How do you grip a protein surface that is part acid, part aromatic ring and part nearly bare backbone? This site on an Ecp2 effector domain-containing protein from Penicillium poses that problem, with aspartates and glycine-rich loops lying beside aromatic strands and a few positive charges. Every structure and binding effect here is a model's presumably reasonable guess, not a measurement.

Here is the target: MQIPKPLLPALFALTANALFDCNTDQHAFDPATGKFVVHFTSARDSHYNGNEPWIRICRPNSSGTWDNIDPLGIPCDTAGAKTFSPSQTGLKGDLKVGLGDACASIGRLAGSYLEYKSVFVDLDGDYGNGDVCGKRDHGRSCQLSL

And here is our starting minibinder, 63 residues long: QDYEYEFESPEDAAAGEAFMKQIRAESPNASASEQTRQFYEFFFPYRRSRGSSGSGFRRRRIQ

The two are predicted to dock like this:
């Protein structure tokens, strides 16, 4: 890379800390439905906490927008899946997130999943408009009922 | 949605096929989504017990 040294630090400072924002980056789902969204980012696409996958939960609020829940990381030495409690997420039940390929294969979600209140969501599914998950865009956003 | 699985090794393929056979025998009327959930519940602990990372397969949609 032959970018001049002063420009490179400024470029990294501008781009390296951008987190997925539920109100500007989540486009598939409407907070007016009252459902929450889980956005899953694989390790390749993660700029949060280095080289691990993470989730961001979008909770609908009374203002008709999303509350951004703090990102929750899934260490790559996790044995298959990590379960997040209501105290971590603000949800009404445990959220289980399966790693699949998120650490081993860049940009791949084979074997990655969500499970919440007996609802199973395959993060690698082929989804279109109106489906439980949106299109891929640097990760996968899926909606679930509280 | 039905999927075709391609495993990384013959050993993983044999284990995956055995788990799928068990799932079909025990849950013959399960939806494709429920079969996938059950498959992951069996296959990923198997993968982890071998010290393996990642899913160990690629898959493609049939049709």

The binder lays its second helix across the site, with a loop and its second strand alongside. Each candidate mutates the incumbent, the best design so far. As a guide, residues numbered above 63 always belong to the target.

When you put p.Thr36Tyr and p.Arg58Tyr into the binder, predicted affinity falls. Helical Thr36 rests on the target's Phe120, while Arg58, on the strand, sits uncomfortably near the target's Arg108. Removing that repulsion sounds helpful, but the model cannot place this candidate reliably. Perhaps tyrosine is too bulky at 36.

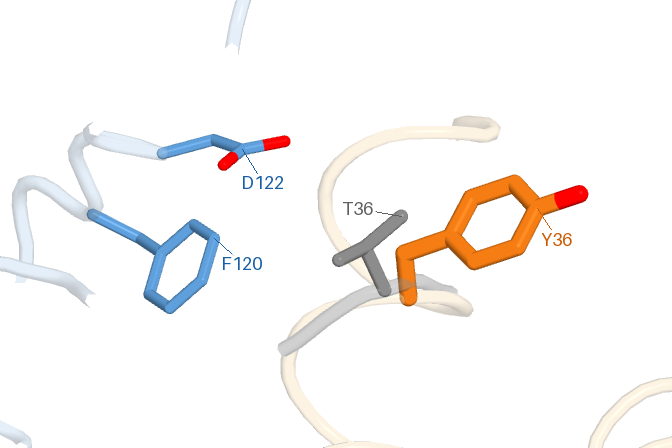
Here p.Thr36Tyr is overlaid on the earlier pose near Phe120 and Asp122, with the old side chain gray, the new one orange and target residues blue. The close-ups each come from a single predicted structure, whose polar contacts are dashed; the discussion ignores those that don't recur across predictions.

We check p.Phe44Trp with p.Ser55Asp in silico, and it looks like a downgrade. Helical Phe44 lies against the target's Gly111, and Ser55, in the loop, hydrogen-bonds to Asp101. The new pose is uncertain. A larger ring may not fit, and an aspartate would plausibly repel Asp101.

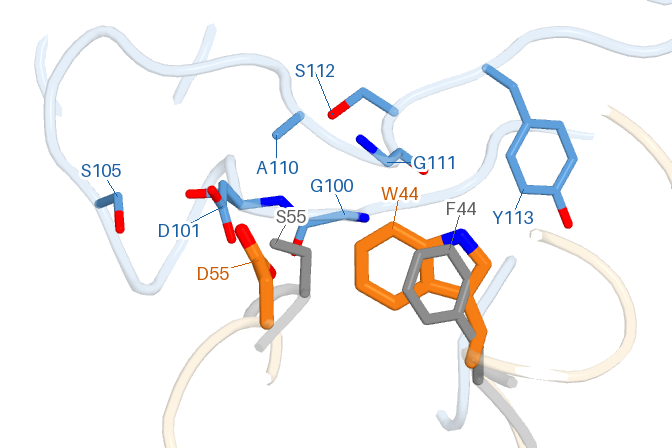
Both p.Phe44Trp and p.Ser55Asp are overlaid on the earlier pose, near Asp101, Ala110 and Gly111.

Now p.Glu41Asp and p.Phe57Tyr on the binder: predicted binding is far above the incumbent's. Glu41 has no steady partner, whereas the shorter Asp41 hydrogen-bonds to the target's Tyr113 and nestles against it. On the strand, Phe57's packing on Ala110 becomes a glancing touch of Ala110 and Gly111.

Elsewhere, the binder's Ser33 reaches Phe120, and Arg37 reaches Tyr113, though it also nears the positive Lys96. Arg48 stops packing against Ala79, and Arg58 leaves Arg108. A better-seated helix is a reasonable reading, although we cannot separate the mutations. Both carry forward in the new incumbent.

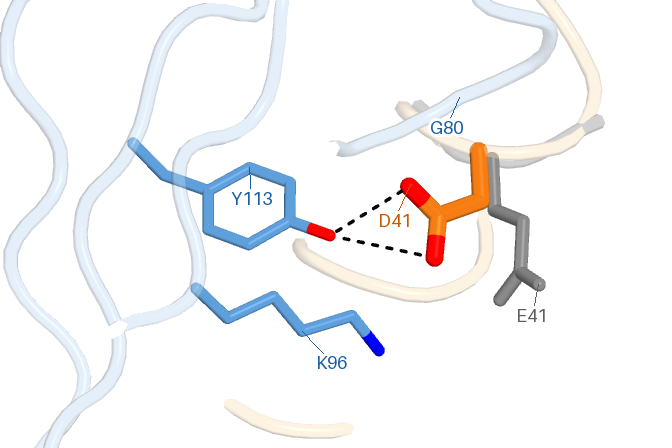
For p.Glu41Asp, the old binder is laid onto the new pose beside Gly80, Lys96 and Tyr113.

Computed affinity following p.Phe44Ile and p.Arg48Lys decreases sharply. In this incumbent, Phe44 covers the target's Gly100, Asp101, Ala110 and Gly111. A helical turn away, Arg48 hydrogen-bonds to the backbone of Thr78, Ala79 and Gly100 and leans on Leu99. No dependable pose emerges. Isoleucine lacks the flat face, and lysine keeps the charge but not arginine's spread of hydrogen-bond donors.

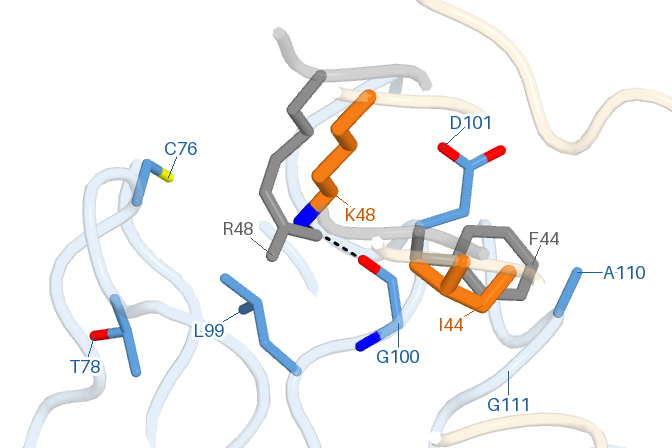
Here p.Phe44Ile and p.Arg48Lys appear with Thr78, Leu99, Gly100 and Gly111.

Our calculations indicate that p.Pro45Met with p.Gly54Leu strongly disfavors complex formation. Pro45, in the helix, touches the target's Ala79, and Gly54, in the loop, skims Asp101, Ala104 and Arg108. The candidate has no clear placement. Proline and glycine both shape the backbone, so replacing them may disturb more than these modest contacts.

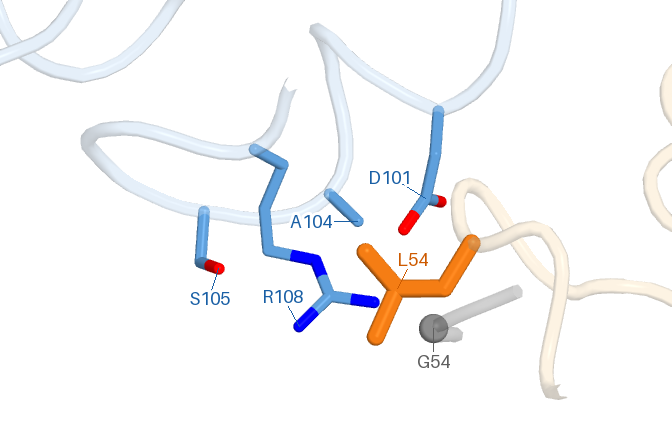
Here p.Gly54Leu is overlaid on the earlier pose near Asp101, Ala104 and Arg108.

When you introduce p.Tyr3Met and p.Phe44Tyr, predicted affinity drops steeply. Tyr3, on the binder's first strand, only grazes the target's Asp122. At 44 we add just a hydroxyl, yet the pose becomes unreliable. That snug patch may have no room for it, though the methionine could also be responsible.

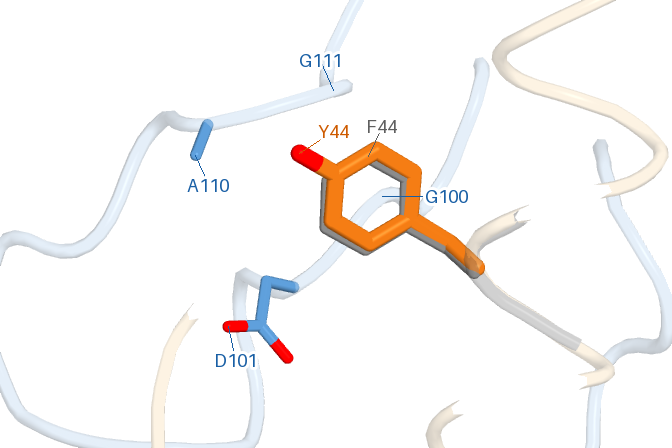
Here p.Phe44Tyr appears with Gly100, Asp101, Ala110 and Gly111.

Checked in silico, p.Arg37Asn with p.Arg61Tyr looks like a major downgrade. Despite its proximity to Lys96, helical Arg37 lies along the target's Tyr113 and Phe120 and forms a salt bridge with Glu115. Arg61, on the strand, merely brushes Asp126. The model finds no convincing arrangement, perhaps because asparagine has neither arginine's reach nor its charge.

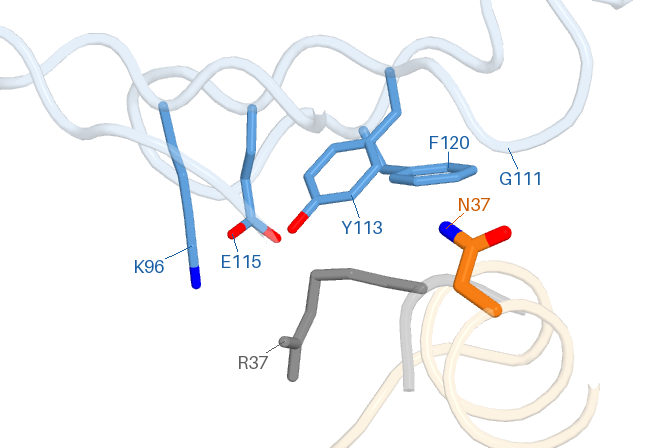
Here p.Arg37Asn is overlaid on the earlier pose near Lys96, Tyr113, Glu115 and Phe120.

With p.Tyr3Lys and p.Arg48Ile on the binder, predicted binding is far below the incumbent's. Lysine might in principle pair with the target's Asp122, but no trustworthy pose supports that. Isoleucine's side chain cannot make Arg48's hydrogen bonds to the target backbone, a plausible cost.

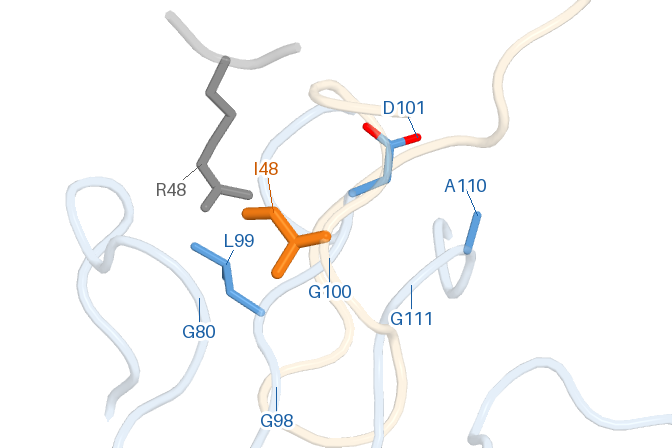
Here p.Arg48Ile is overlaid on the earlier pose near Leu99, Gly100 and Asp101.

Modelled affinity after p.Pro45Arg and p.Ser55Phe decreases greatly. Pro45 sits against the target's Ala79, and Ser55 has a backbone hydrogen bond with Asp101. Both replacements are much larger, so crowding is conceivable, but the complex is too uncertain to show it.

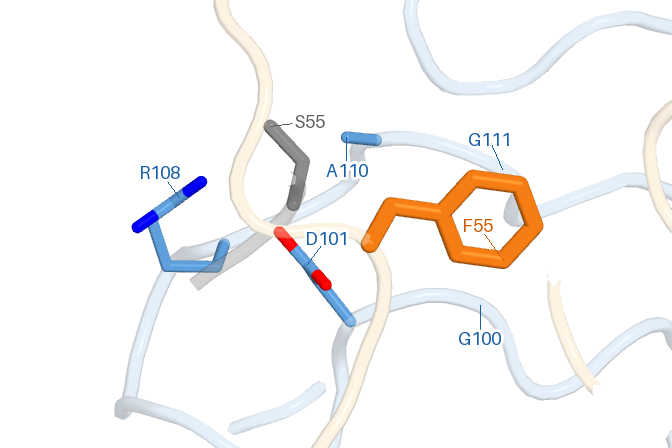
Here p.Ser55Phe appears with Asp101, Arg108 and Ala110.

Our calculations indicate that p.Pro45Val with p.Arg59Lys disfavors the complex. This time we can inspect the contacts. Val45 still meets the target's Ala79, and Lys59, on the strand, keeps arginine's salt bridge to Asp122 and hydrogen bond to the Asp124 backbone. Arg61 gains a hydrogen bond to the Asp126 backbone, while Arg48 loses its bond to Ala79. That loss may matter, but the contacts do not fully explain the decline.

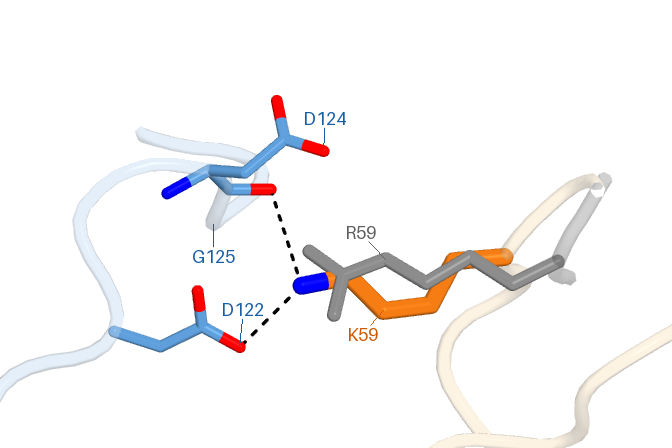
Here p.Arg59Lys appears with Asp122, Asp124 and Gly125.

Put p.Phe44Val and p.Arg59Thr into the binder, and expected affinity falls a long way, with no settled pose. Valine probably covers less of the target's glycine-rich patch than Phe44 does, and neutral threonine cannot replace Arg59's salt bridge to Asp122.

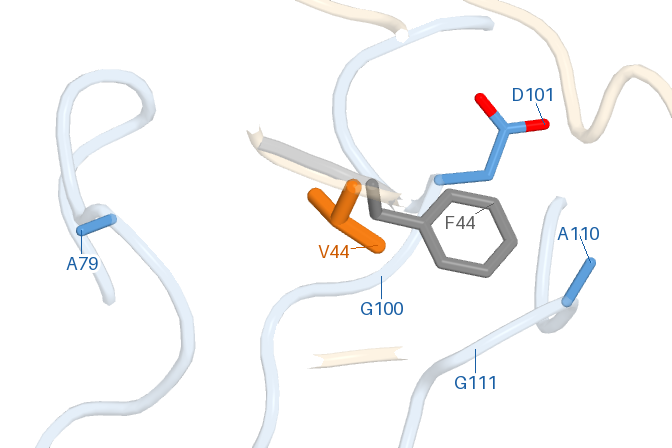
Here p.Phe44Val is overlaid on the earlier pose near Gly100, Ala110 and Gly111.

We check p.Tyr40Glu with p.Arg48Lys in silico, and it looks like a severe downgrade. Helical Tyr40 fits among the target's Gly111, Tyr113, Phe120 and Asp122, hydrogen-bonding to that aspartate. Glutamate would swap the ring for a repelling charge, while lysine again may fall short of Arg48's backbone bonds. The model cannot position the candidate with confidence.

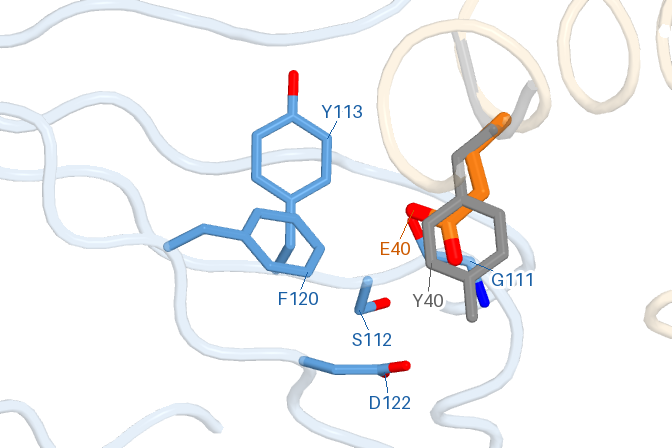
Here p.Tyr40Glu is overlaid on the earlier pose near Tyr113, Phe120 and Asp122.

Now p.Ser55Ala and p.Arg61Thr on the binder: predicted binding is up against the incumbent. Ser55's backbone hydrogen bond gives way to Ala55's light contact with the target's Asp101 and Ala110. Thr61 has no lasting partner, where Arg61 brushed Asp126.

The gains appear elsewhere: the binder's Tyr3 hydrogen-bonds to Asp122, and Asp41 forms a salt bridge with Lys96. Smaller side chains at the edge may let the binder settle, though neither mutation can claim the credit alone. Both carry forward in the new incumbent.

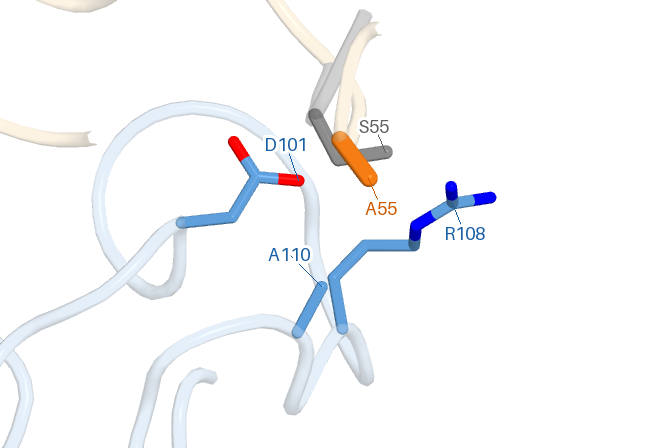
Here p.Ser55Ala appears with Asp101, Arg108 and Ala110.

Relative to this incumbent, computed affinity following p.Phe44Asn and p.Arg48Phe decreases steeply, and the pose is unresolved. We put a small amide where a ring covers the target's Gly100 and Gly111, and a ring where arginine donates hydrogen bonds. Each patch presumably gets unsuitable chemistry.

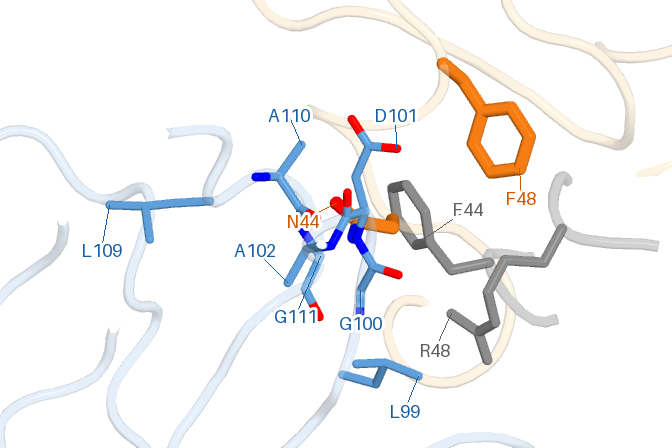
Both p.Phe44Asn and p.Arg48Phe are overlaid on the earlier pose near Leu99, Gly100 and Gly111.

Our calculations indicate that p.Tyr40Asn with p.Arg48Val heavily disfavors association. No credible pose results. Asparagine is probably too short to span the target's Tyr113, Phe120 and Asp122 as Tyr40 does, and valine offers no side-chain donors to the loop backbone.

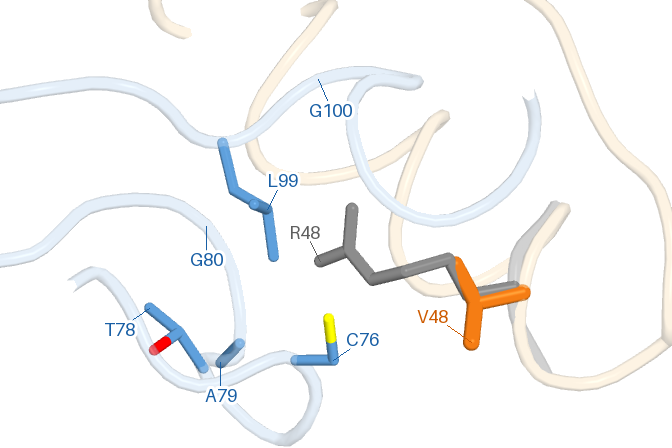
Here p.Arg48Val is overlaid on the earlier pose near Thr78, Ala79 and Gly100.

When you put in p.Tyr40His and p.Asp41Gly, predicted affinity plunges, and the placement is doubtful. Histidine keeps a ring but lacks tyrosine's reach toward the target's Asp122. Glycine removes the side chain that engages Lys96 and Tyr113, and may loosen the helix too.

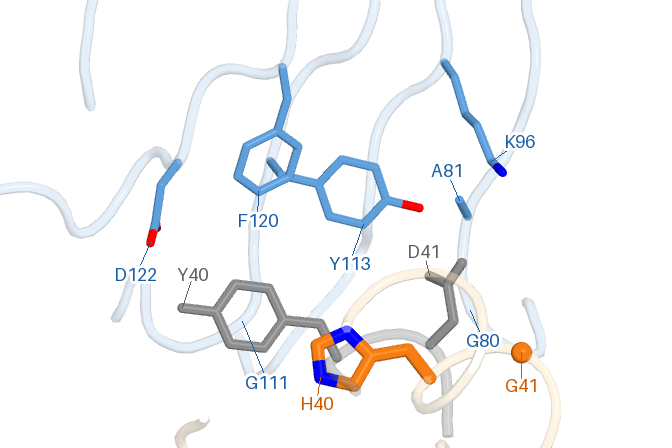
Both p.Tyr40His and p.Asp41Gly are overlaid on the earlier pose near Lys96, Tyr113 and Asp122.

Checked in silico, p.Tyr3Phe with p.Tyr40Leu looks like a large downgrade. Both tyrosines hydrogen-bond to the target's Asp122, and neither replacement has a hydroxyl. With no firm pose to examine, we can only infer that hydrophobic bulk is insufficient here.

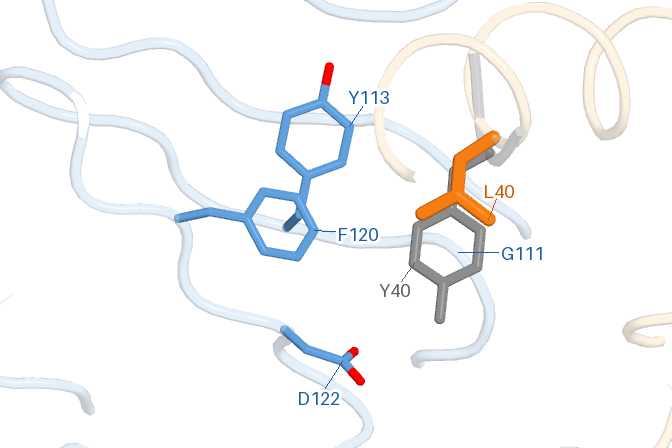
Here p.Tyr40Leu appears with Gly111, Tyr113, Phe120 and Asp122.

With p.Phe44Arg and p.Ala55Ser on the binder, predicted binding is far down, and the model cannot locate the binder reliably. Ala55 only skims the target's Asp101 and Ala110, and earlier incumbents tolerate serine there. Suspicion therefore falls mainly on replacing Phe44's nonpolar ring with a flexible, charged chain.

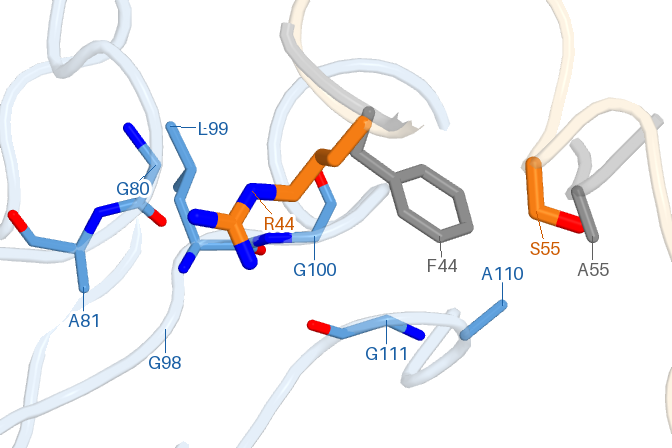
Both p.Phe44Arg and p.Ala55Ser are overlaid on the earlier pose near Gly100, Ala110 and Gly111.

The overall best design combines p.Glu41Asp, p.Ser55Ala, p.Phe57Tyr and p.Arg61Thr. It is predicted to bind far better than the start, with a confidently modelled interface.

Here is its sequence: QDYEYEFESPEDAAAGEAFMKQIRAESPNASASEQTRQFYDFFFPYRRSRGSSGAGYRRRTIQ

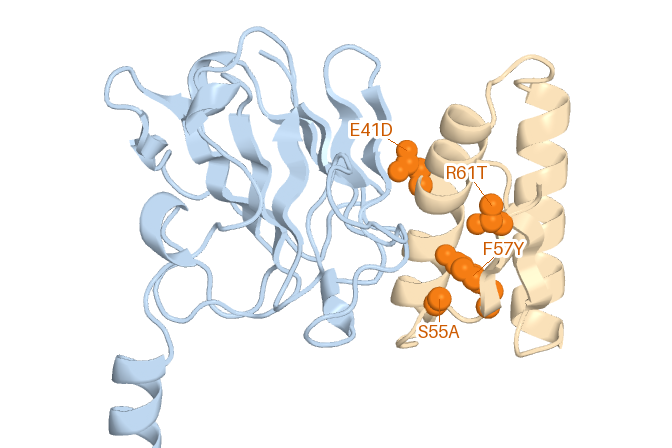
The whole final complex shows the target pale blue, the binder pale orange and the side chains that differ from the start as orange spheres.

So what does this target want? The predictions favor an interface carried by the binder's second helix. That means tyrosine at 40, packing among the target's aromatics and bonding to Asp122; aspartate at 41, facing Lys96 and Tyr113; phenylalanine at 44, covering the glycine-rich patch; and arginine at 48, bonding to exposed backbone. Arg37 adds packing and a salt bridge to Glu115, while compact Ser33, Thr36 and Pro45 rest on Phe120 or Ala79.

Beyond the helix, they favor Tyr3 and Arg59 converging on the target's Asp122, Gly54 bonding through its backbone to Asp101, and a small residue at 55. Because every mutation comes paired, these individual preferences remain inferences. The predictions argue against bulk in that loop, acids facing the target's aspartates, and even conservative-looking replacements of Tyr40, Phe44 or Arg48.